Tuning a nanobody against a Marinobacter DUF2384 protein

The target is a DUF2384 domain-containing protein from Marinobacter: MSNEKPEHSDPGAIQGHIALKGFFGICSEWDCSEEEIRLLLGGVSKRTLDDYLKLPHLMLSPEMLERISYILGIYKSLRAMYPNDERASRRMRLSTSEPPFSGLSAIEFMTSGSIQHLKQTRRYFESKKVSA

The starting binder is a nanobody: QVQLQESGGGLVQAGGSLRLSCTASGRTDLLQYMGWFRQAPGKDREFVAAIFWFRGTTDNAGSVKGRFTISRDNAKNTVYLQMNSLKPEDTAVYYCAAAYLRRSTKAEYFDYWGQGTQVTVSS

Here is the predicted structure of the unmutated complex.
């Protein structure tokens, strides 16, 4: 299948830009440190993070888009559980005994492992939204 | 790069009002936090108010709470500071500031700054 050469406003670059805008907004709301942000993105360098903040129209890898998708999904579940309440942000830092966190907060769990930890965290909050 | 341009400063009598504007231009769409600091002669630059762009929520310094209101116009990439019940101690240069991340109201956490606009409140 032939690939069309992307233009400056390529839909994939627009998708990446929109994803990053949402991601950085969420990180700001969760009061994430620079190190936490880099870890959520898979351990990217400070230079890569700076590029994401400053450069328009970046094409993100499928893995990066998947990571951000999990973060967006977690945020959506929290907003359903705690609309217009700072409790949602505090919940992300609350030590939680239930699996998969096993004593870690959601932020600690997500920053200590692979993309699977993001997936597991999304699954957890999705289940809590339903049973709440 | 981002450029911030303030307007709306001036001379006003105590008890009066002013509205400051700050327009951001350049690569602005990932900025998340935008607002105002002020610096009176001989004093440190102090936080006044800011708006978290993602949620539209605001942070205000205690000294101006109830008197100053920050708001935004997304279409124009502009924030406004409505300053009511002005007092002589509000006299300062007011600086627009913006950040990619909302981390803190301390000046070192802001990425871009305007040139400043003078507000003078006479008694």
């Amino acid at each position: 299948m032939s690939n069309e050469k992307p233009e400056h406003s390529d839909p994939g670059a627009i998708q990446g830009h929109i994803a990053l805008k949402g991601f950085f907004g969420i990180c700001s709301e969760w009061d994430c440190s620079e190190e936490e942000i880099r870890l959520l993105l898979g351990g990217v360098s400070k230079r890569t993070l700076d590029d994401y903040l400053k450069l328009p129209h970046l094409m993100l890898s499928p893995e990066m888009l998947e990571r951000i998708s999990y973060i967006l999904g977690i945020y959506k579940s929290l907003r359903a559980m705690y609309p217009n309440d700072e409790r949602a942000s505090r919940r992300m830092r609350l030590s939680t005994s239930e699996p998969p966190f096993s004593g870690l907060s959601a932020i600690e769990f997500m920053t200590s492992g692979s993309i699977q930890h993001l997936k597991q965290t999304r699954r957890y909050f999705e289940s809590k939204k339903v049973s709440a | 790069q981002v450029q911030l341009q303030e307007s709306g400063g001036g001379l006003v009598q105590a008890g009066g009002s002013l509205r400051l504007s700050c327009t951001a231009s350049g690569r602005t769409d990932l900025l998340q936090y935008m607002g105002w600091f002020r610096q009176a002669p001989g004093k440190d630059r102090e936080f006044v108010a800011a708006i978290f762009w993602f949620r539209g929520t605001t942070d205000n310094a205690g000294s101006v709470k109830g008197r100053f209101t920050i708001s935004r116009d997304n279409a124009k990439n502009t924030v406004y500071l409505q300053m009511n019940s002005l007092k002589p101690e509000d006299t300062a240069v007011y600086y627009c500031a913006a950040a990619y991340l909302r981390r803190s109201t301390k000046a070192e956490y802001f990425d871009y700054w305007g040139q400043g606009t003078q507000v003078t409140v006479s008694s």

The site is mostly helical. The binder's CDR1 loop lies against target His17, Lys21 and Pro56, CDR2 covers target Gly25, Glu29 and Tyr75, and CDR3 reaches target Phe24, Ile37 and Leu53. None of these binders has been made or assayed, so every structure and outcome is a prediction. Each mutant is built from, and compared with, the best design so far, called the template.

Mutant 1. Problem: Binder Phe52 rests on target Ser28 and Glu29, binder Phe54 on target Gly25, Ile26 and Tyr75, and the backbone of binder Arg102 hydrogen-bonds to target Ser28. What do F52H, F54M and R102H do? Solution: The mutant ranks far lower and is dropped. It cannot be placed reliably on the target, so lost aromatic packing is only a possible cause.

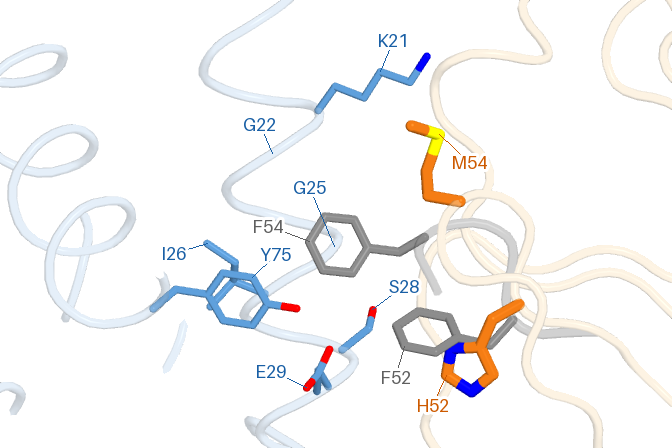
F54M and F52H overlaid on the template's pose near target Gly25, Glu29 and Tyr75, with old side chains gray, new ones orange and target residues blue. Dashes in these pictures mark polar contacts in a single prediction; the text goes by what most predictions agree on, which may be fewer bonds.

Mutant 2. Problem: Binder Phe52 touches target Glu29, binder Arg55 forms a salt bridge with it, and binder Leu101 meets target Phe24 and Ile37. How do F52H, R55K and L101F fare? Solution: They rank lower, and the template stays. The modelled placement is too uncertain to show why.

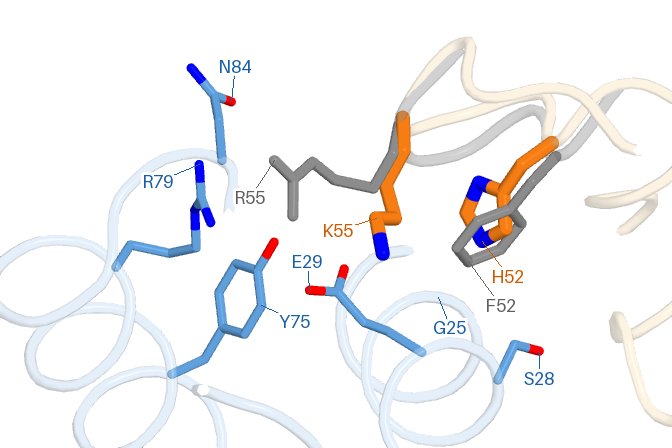
R55K and F52H overlaid on the template's pose near target Ser28, Glu29 and Arg79.

Mutant 3. Problem: Binder Met34 has no stable target contact, while binder Phe52 lies against target Ser28 and Glu29. What about M34T and F52K? Solution: This pair ranks higher and becomes the template. Binder Lys52 takes over from Arg55 in the salt bridge to target Glu29. A positive charge probably suits this acidic spot better than a nonpolar ring, though neither mutation is tested alone.

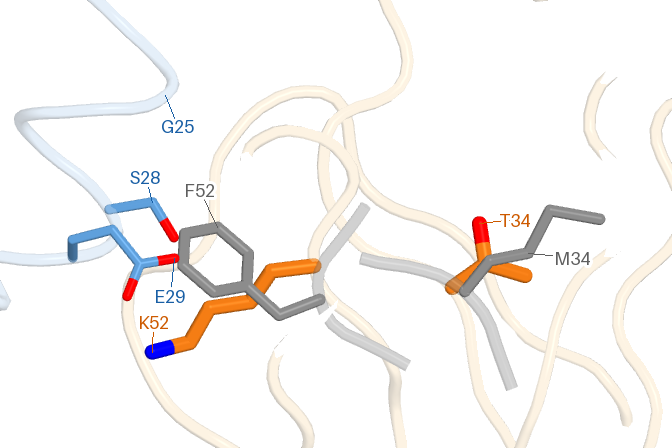
F52K and M34T with target Gly25, Ser28 and Glu29.

Mutant 4. Problem: In CDR1, Arg27 hydrogen-bonds to the backbone of target Lys54, Asp29 touches target His17 and Lys21, and Leu30 meets target His17 and Leu53 through Pro56. What follows from R27V, D29V and L30F? Solution: The design ranks lower and is set aside. The binder shifts, its Val27 loses steady contact, and its Phe30 meets only target His17 and Lys21. New salt bridges elsewhere apparently fail to make up for CDR1's lost hold around target Lys54.

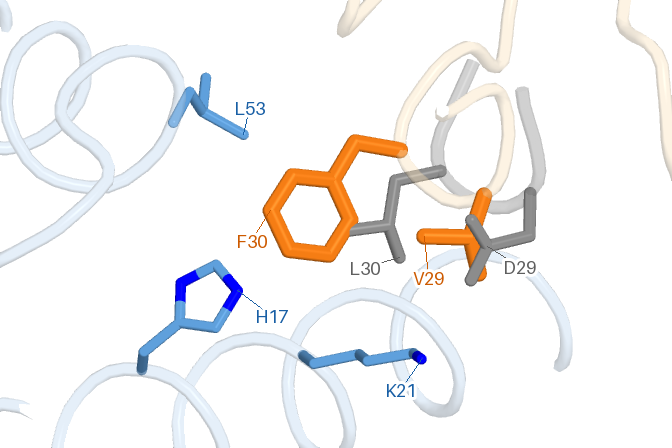
L30F and D29V near target His17, Lys21 and Leu53, with the template overlaid on the new pose.

Mutant 5. Problem: Binder Phe54 covers target Gly25, binder Arg55 now pairs with target Asp85, and binder Leu101 touches target Ile37 and Leu53. Where do F54L, R55H and L101M land? Solution: They rank lower than the template, which stays. All three new residues reach the target, but binder His55 touches target Asp85 without a salt bridge. Histidine is mostly neutral, so the missing charge may contribute.

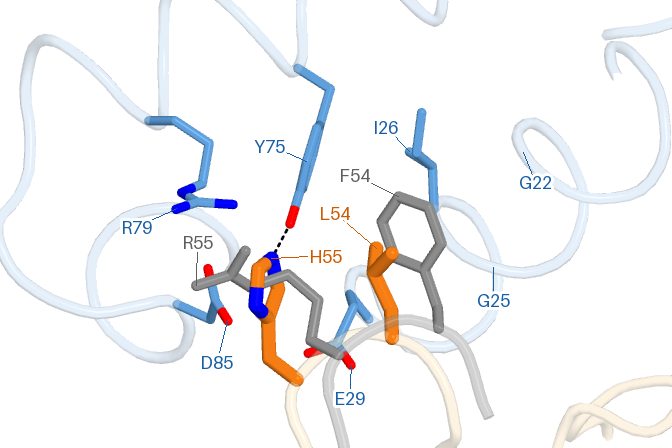
R55H and F54L with target Ile26, Tyr75, Arg79 and Asp85.

Mutant 6. Problem: Binder Arg27 bonds to target Lys54, binder Leu101 rests on target Ile37 and Leu53, and binder Arg102 forms a salt bridge with target Asp31. What happens with R27M, L101M and R102D? Solution: Ranking far lower, the mutant is discarded. No dependable pose emerges, but an aspartate facing target Asp31 would plausibly turn attraction into repulsion.

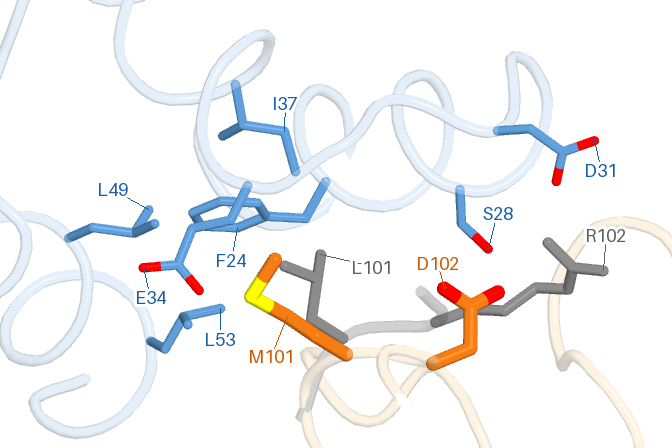
L101M and R102D with target Asp31, Ile37 and Leu53.

Mutant 7. Problem: Binder Phe54 and Arg55 both touch target Tyr75, and binder Leu101 meets target Ile37 and Leu53. How does the design take F54Y, R55S and L101V? Solution: It ranks far lower, leaving the template in place. Its position is unresolved, so any role for the added hydroxyl, lost charge or shorter side chains is conjecture.

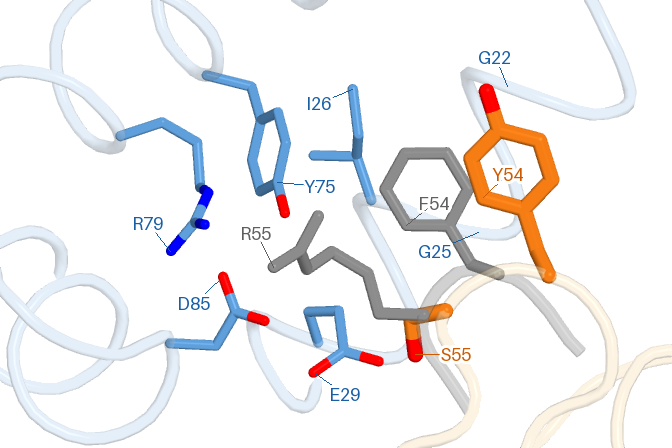
F54Y and R55S overlaid on the template's pose near target Gly25, Tyr75 and Asp85.

Mutant 8. Problem: Binder Trp53 leans on target Lys21, while Lys106 and Phe110 in CDR3 make no lasting target contact. What comes of W53L, K106R and F110Y? Solution: The mutant ranks far higher and is the new template. None of the new side chains steadily touches the target, yet the binder shifts, bringing its Leu30 onto target Lys21 and its Gln32 and Tyr33 onto target Ser28. The benefit is probably indirect, through how the loops sit, and cannot be assigned to one mutation.

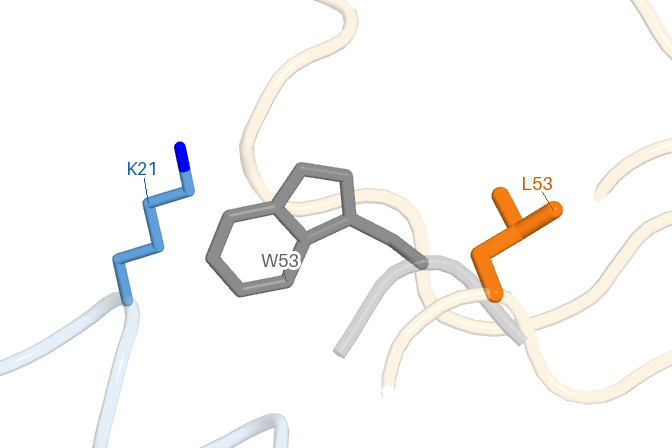
W53L with target Lys21.

Mutant 9. Problem: Binder Phe54 sits against target Gly25, Ile26, Glu29 and Tyr75, and binder Arg55 pairs with target Asp85. What do F54Y and R55K change? Solution: Together they rank far lower and are not kept. Binder Tyr54 only grazes target Glu29, and binder Lys55 turns to target Asp31. Even these conservative swaps seem to pull CDR2 off its patch.

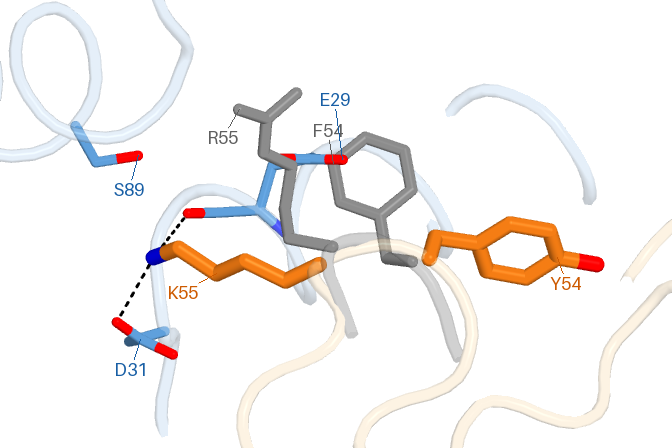
R55K and F54Y near target Glu29 and Asp31, with the template overlaid on the new pose.

Mutant 10. Problem: Binder Leu30 nestles among target His17, Lys21, Phe24 and Leu53, while binder Thr34 has no steady partner on the target. Do L30F and T34M matter? Solution: The ranking is about level, so the template stays. Binder Phe30 also reaches target Leu20 and Tyr52, suggesting room for a ring, though the wider contact brings no evident gain.

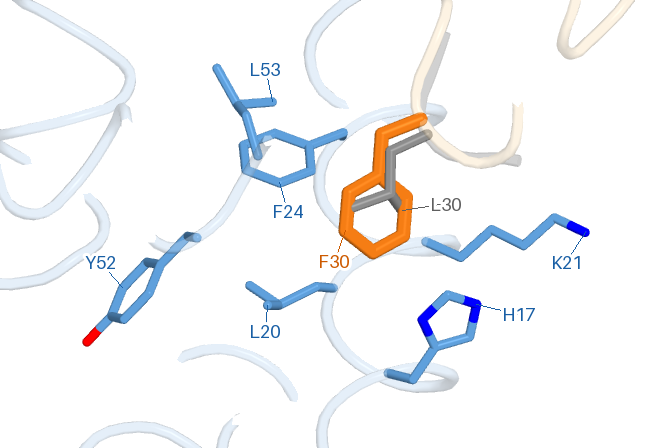
L30F with target His17, Leu20, Phe24 and Tyr52.

Mutant 11. Problem: Binder Thr57 brushes target Glu29 and Asp85, binder Leu101 meets target Phe24, Glu34, Leu49 and Leu53, and binder Thr105 has no stable contact. What about T57S, L101I and T105V? Solution: This mutant ranks about the same and is not adopted. Binder Ile101 trades target Phe24 for Ile37, probably an even hydrophobic exchange, while binder Ser57 and Val105 make no steady contact.

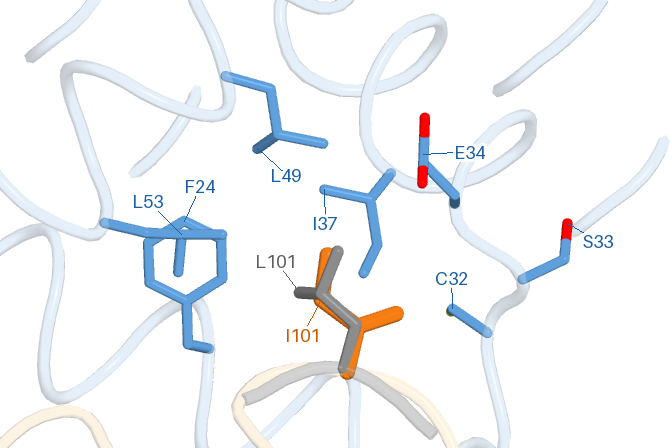
L101I with target Phe24, Ile37, Leu49 and Leu53.

Mutant 12. Problem: Binder Arg27 and Tyr100 both contact target Lys54, and binder Tyr100 and Leu101 share target Leu53. How do R27Q, Y100S and L101T compare? Solution: They rank far lower, and the template holds. There is no trustworthy pose, but small polar side chains would likely cover the nonpolar surface around target Leu53 poorly.

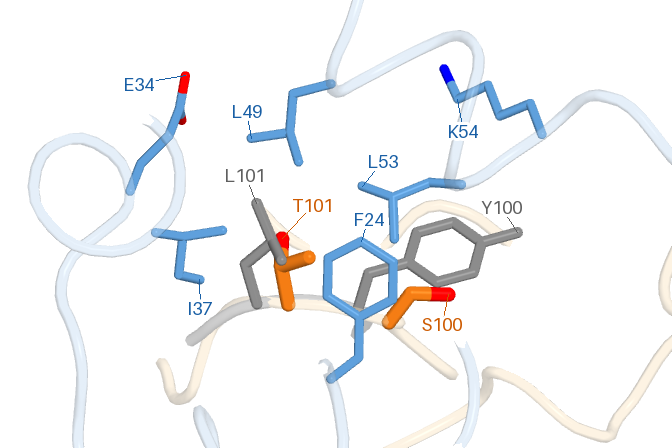
L101T and Y100S with target Ile37, Leu53 and Lys54.

Mutant 13. Problem: Binder Thr57 skims target Glu29 and Asp85, binder Leu101 lies by target Phe24 and Leu49, and binder Tyr109 lacks a steady contact. What results from T57S, L101I and Y109G? Solution: The design ranks higher, and all three mutations carry forward. Binder Ile101 again reaches target Ile37, and binder Arg55 gains a hydrogen bond to target Tyr75. Comparison with mutant 11 hints at Y109G, although that mutant also carries T105V. Binder Gly109 makes no steady contact, so it may act through loop shape.

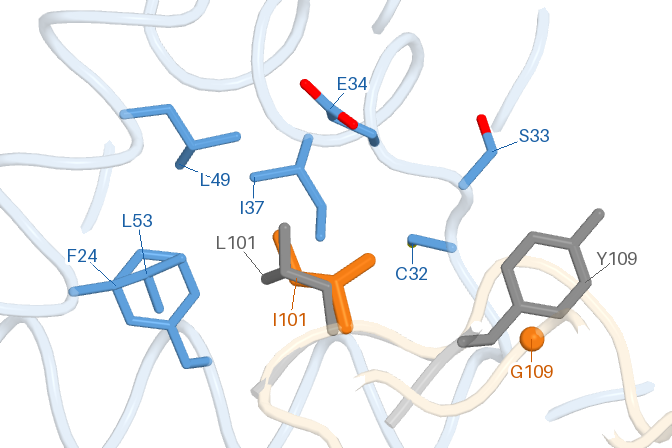
L101I and Y109G with target Glu34, Ile37, Leu49 and Leu53.

Mutant 14. Problem: Binder Leu30 touches target His17, Lys21, Phe24 and Leu53, binder Gln32 meets target Phe24 and Ser28, and binder Ile101 reaches target Ile37 and Leu49. What do L30I, Q32L and I101L do? Solution: The result ranks lower and is dropped. Binder Leu32 keeps the same neighbours, but binder Ile30 moves to target Lys54 and Leu55, and binder Leu101 loses target Ile37 and Leu49. Side-chain shape may matter here as well as hydrophobicity.

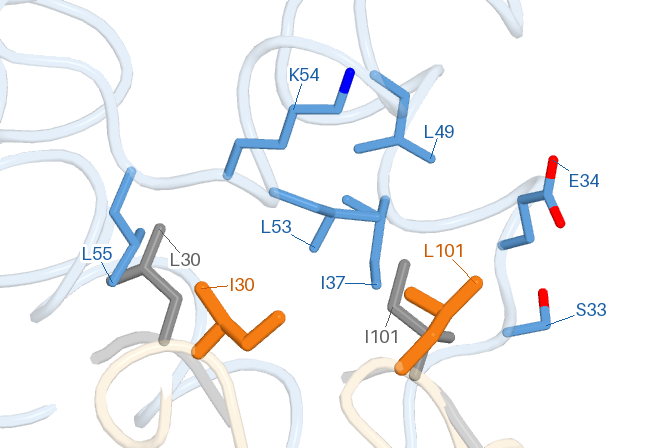
I101L and L30I with target Ile37, Leu49, Lys54 and Leu55.

Mutant 15. Problem: Binder Leu30 sits by target Phe24, binder Arg55 bonds to target Tyr75 and Asp85, and binder Ser57 grazes target Glu29. Where do L30V, R55E and S57D lead? Solution: The mutant ranks far lower, so the template stands. Its placement is uncertain, but the new acids would probably be repelled by target Glu29 and Asp85.

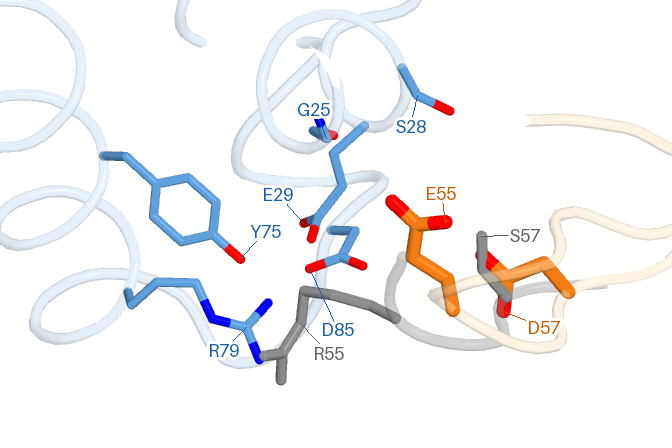
R55E and S57D with target Glu29, Tyr75, Arg79 and Asp85.

The best design is mutant 13, which carries M34T, F52K, W53L, T57S, L101I, K106R, Y109G and F110Y. It ranks far higher than the start and has a confidently predicted interface.

Its sequence: QVQLQESGGGLVQAGGSLRLSCTASGRTDLLQYTGWFRQAPGKDREFVAAIKLFRGSTDNAGSVKGRFTISRDNAKNTVYLQMNSLKPEDTAVYYCAAAYIRRSTRAEGYDYWGQGTQVTVSS

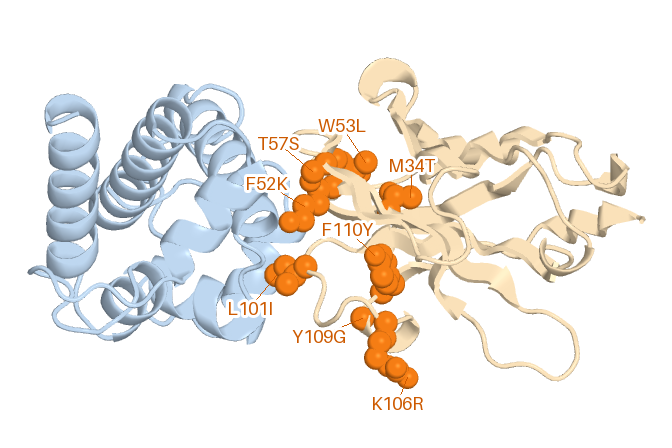
The final complex, with the target pale blue, the binder pale orange and side chains that differ from the start as orange spheres.

What does this target want from a binder? The predictions favor positive side chains facing its acidic residues: binder Lys52 and Arg102 at target Asp31, and binder Arg55 at target Asp85, despite target Arg79 nearby. In CDR1, they favor Asp29 pairing with target Lys21 and Arg27 bonding to the backbone of target Lys54.

They also favor well-fitted nonpolar contacts: binder Phe54 over target Gly25 and Ile26, binder Tyr100 on target Leu53, leucine or phenylalanine at binder position 30, and isoleucine or leucine at binder position 101. Loop positions without direct contacts are worth varying too, since they may change how the binder sits.

The changes to avoid, as modelled, are acids at binder positions 55, 57 and 102, small polar residues at 100 and 101, and replacements of binder Arg27, Phe54 or Arg55, even by close relatives. Each comes bundled with other mutations, so its individual cost remains uncertain.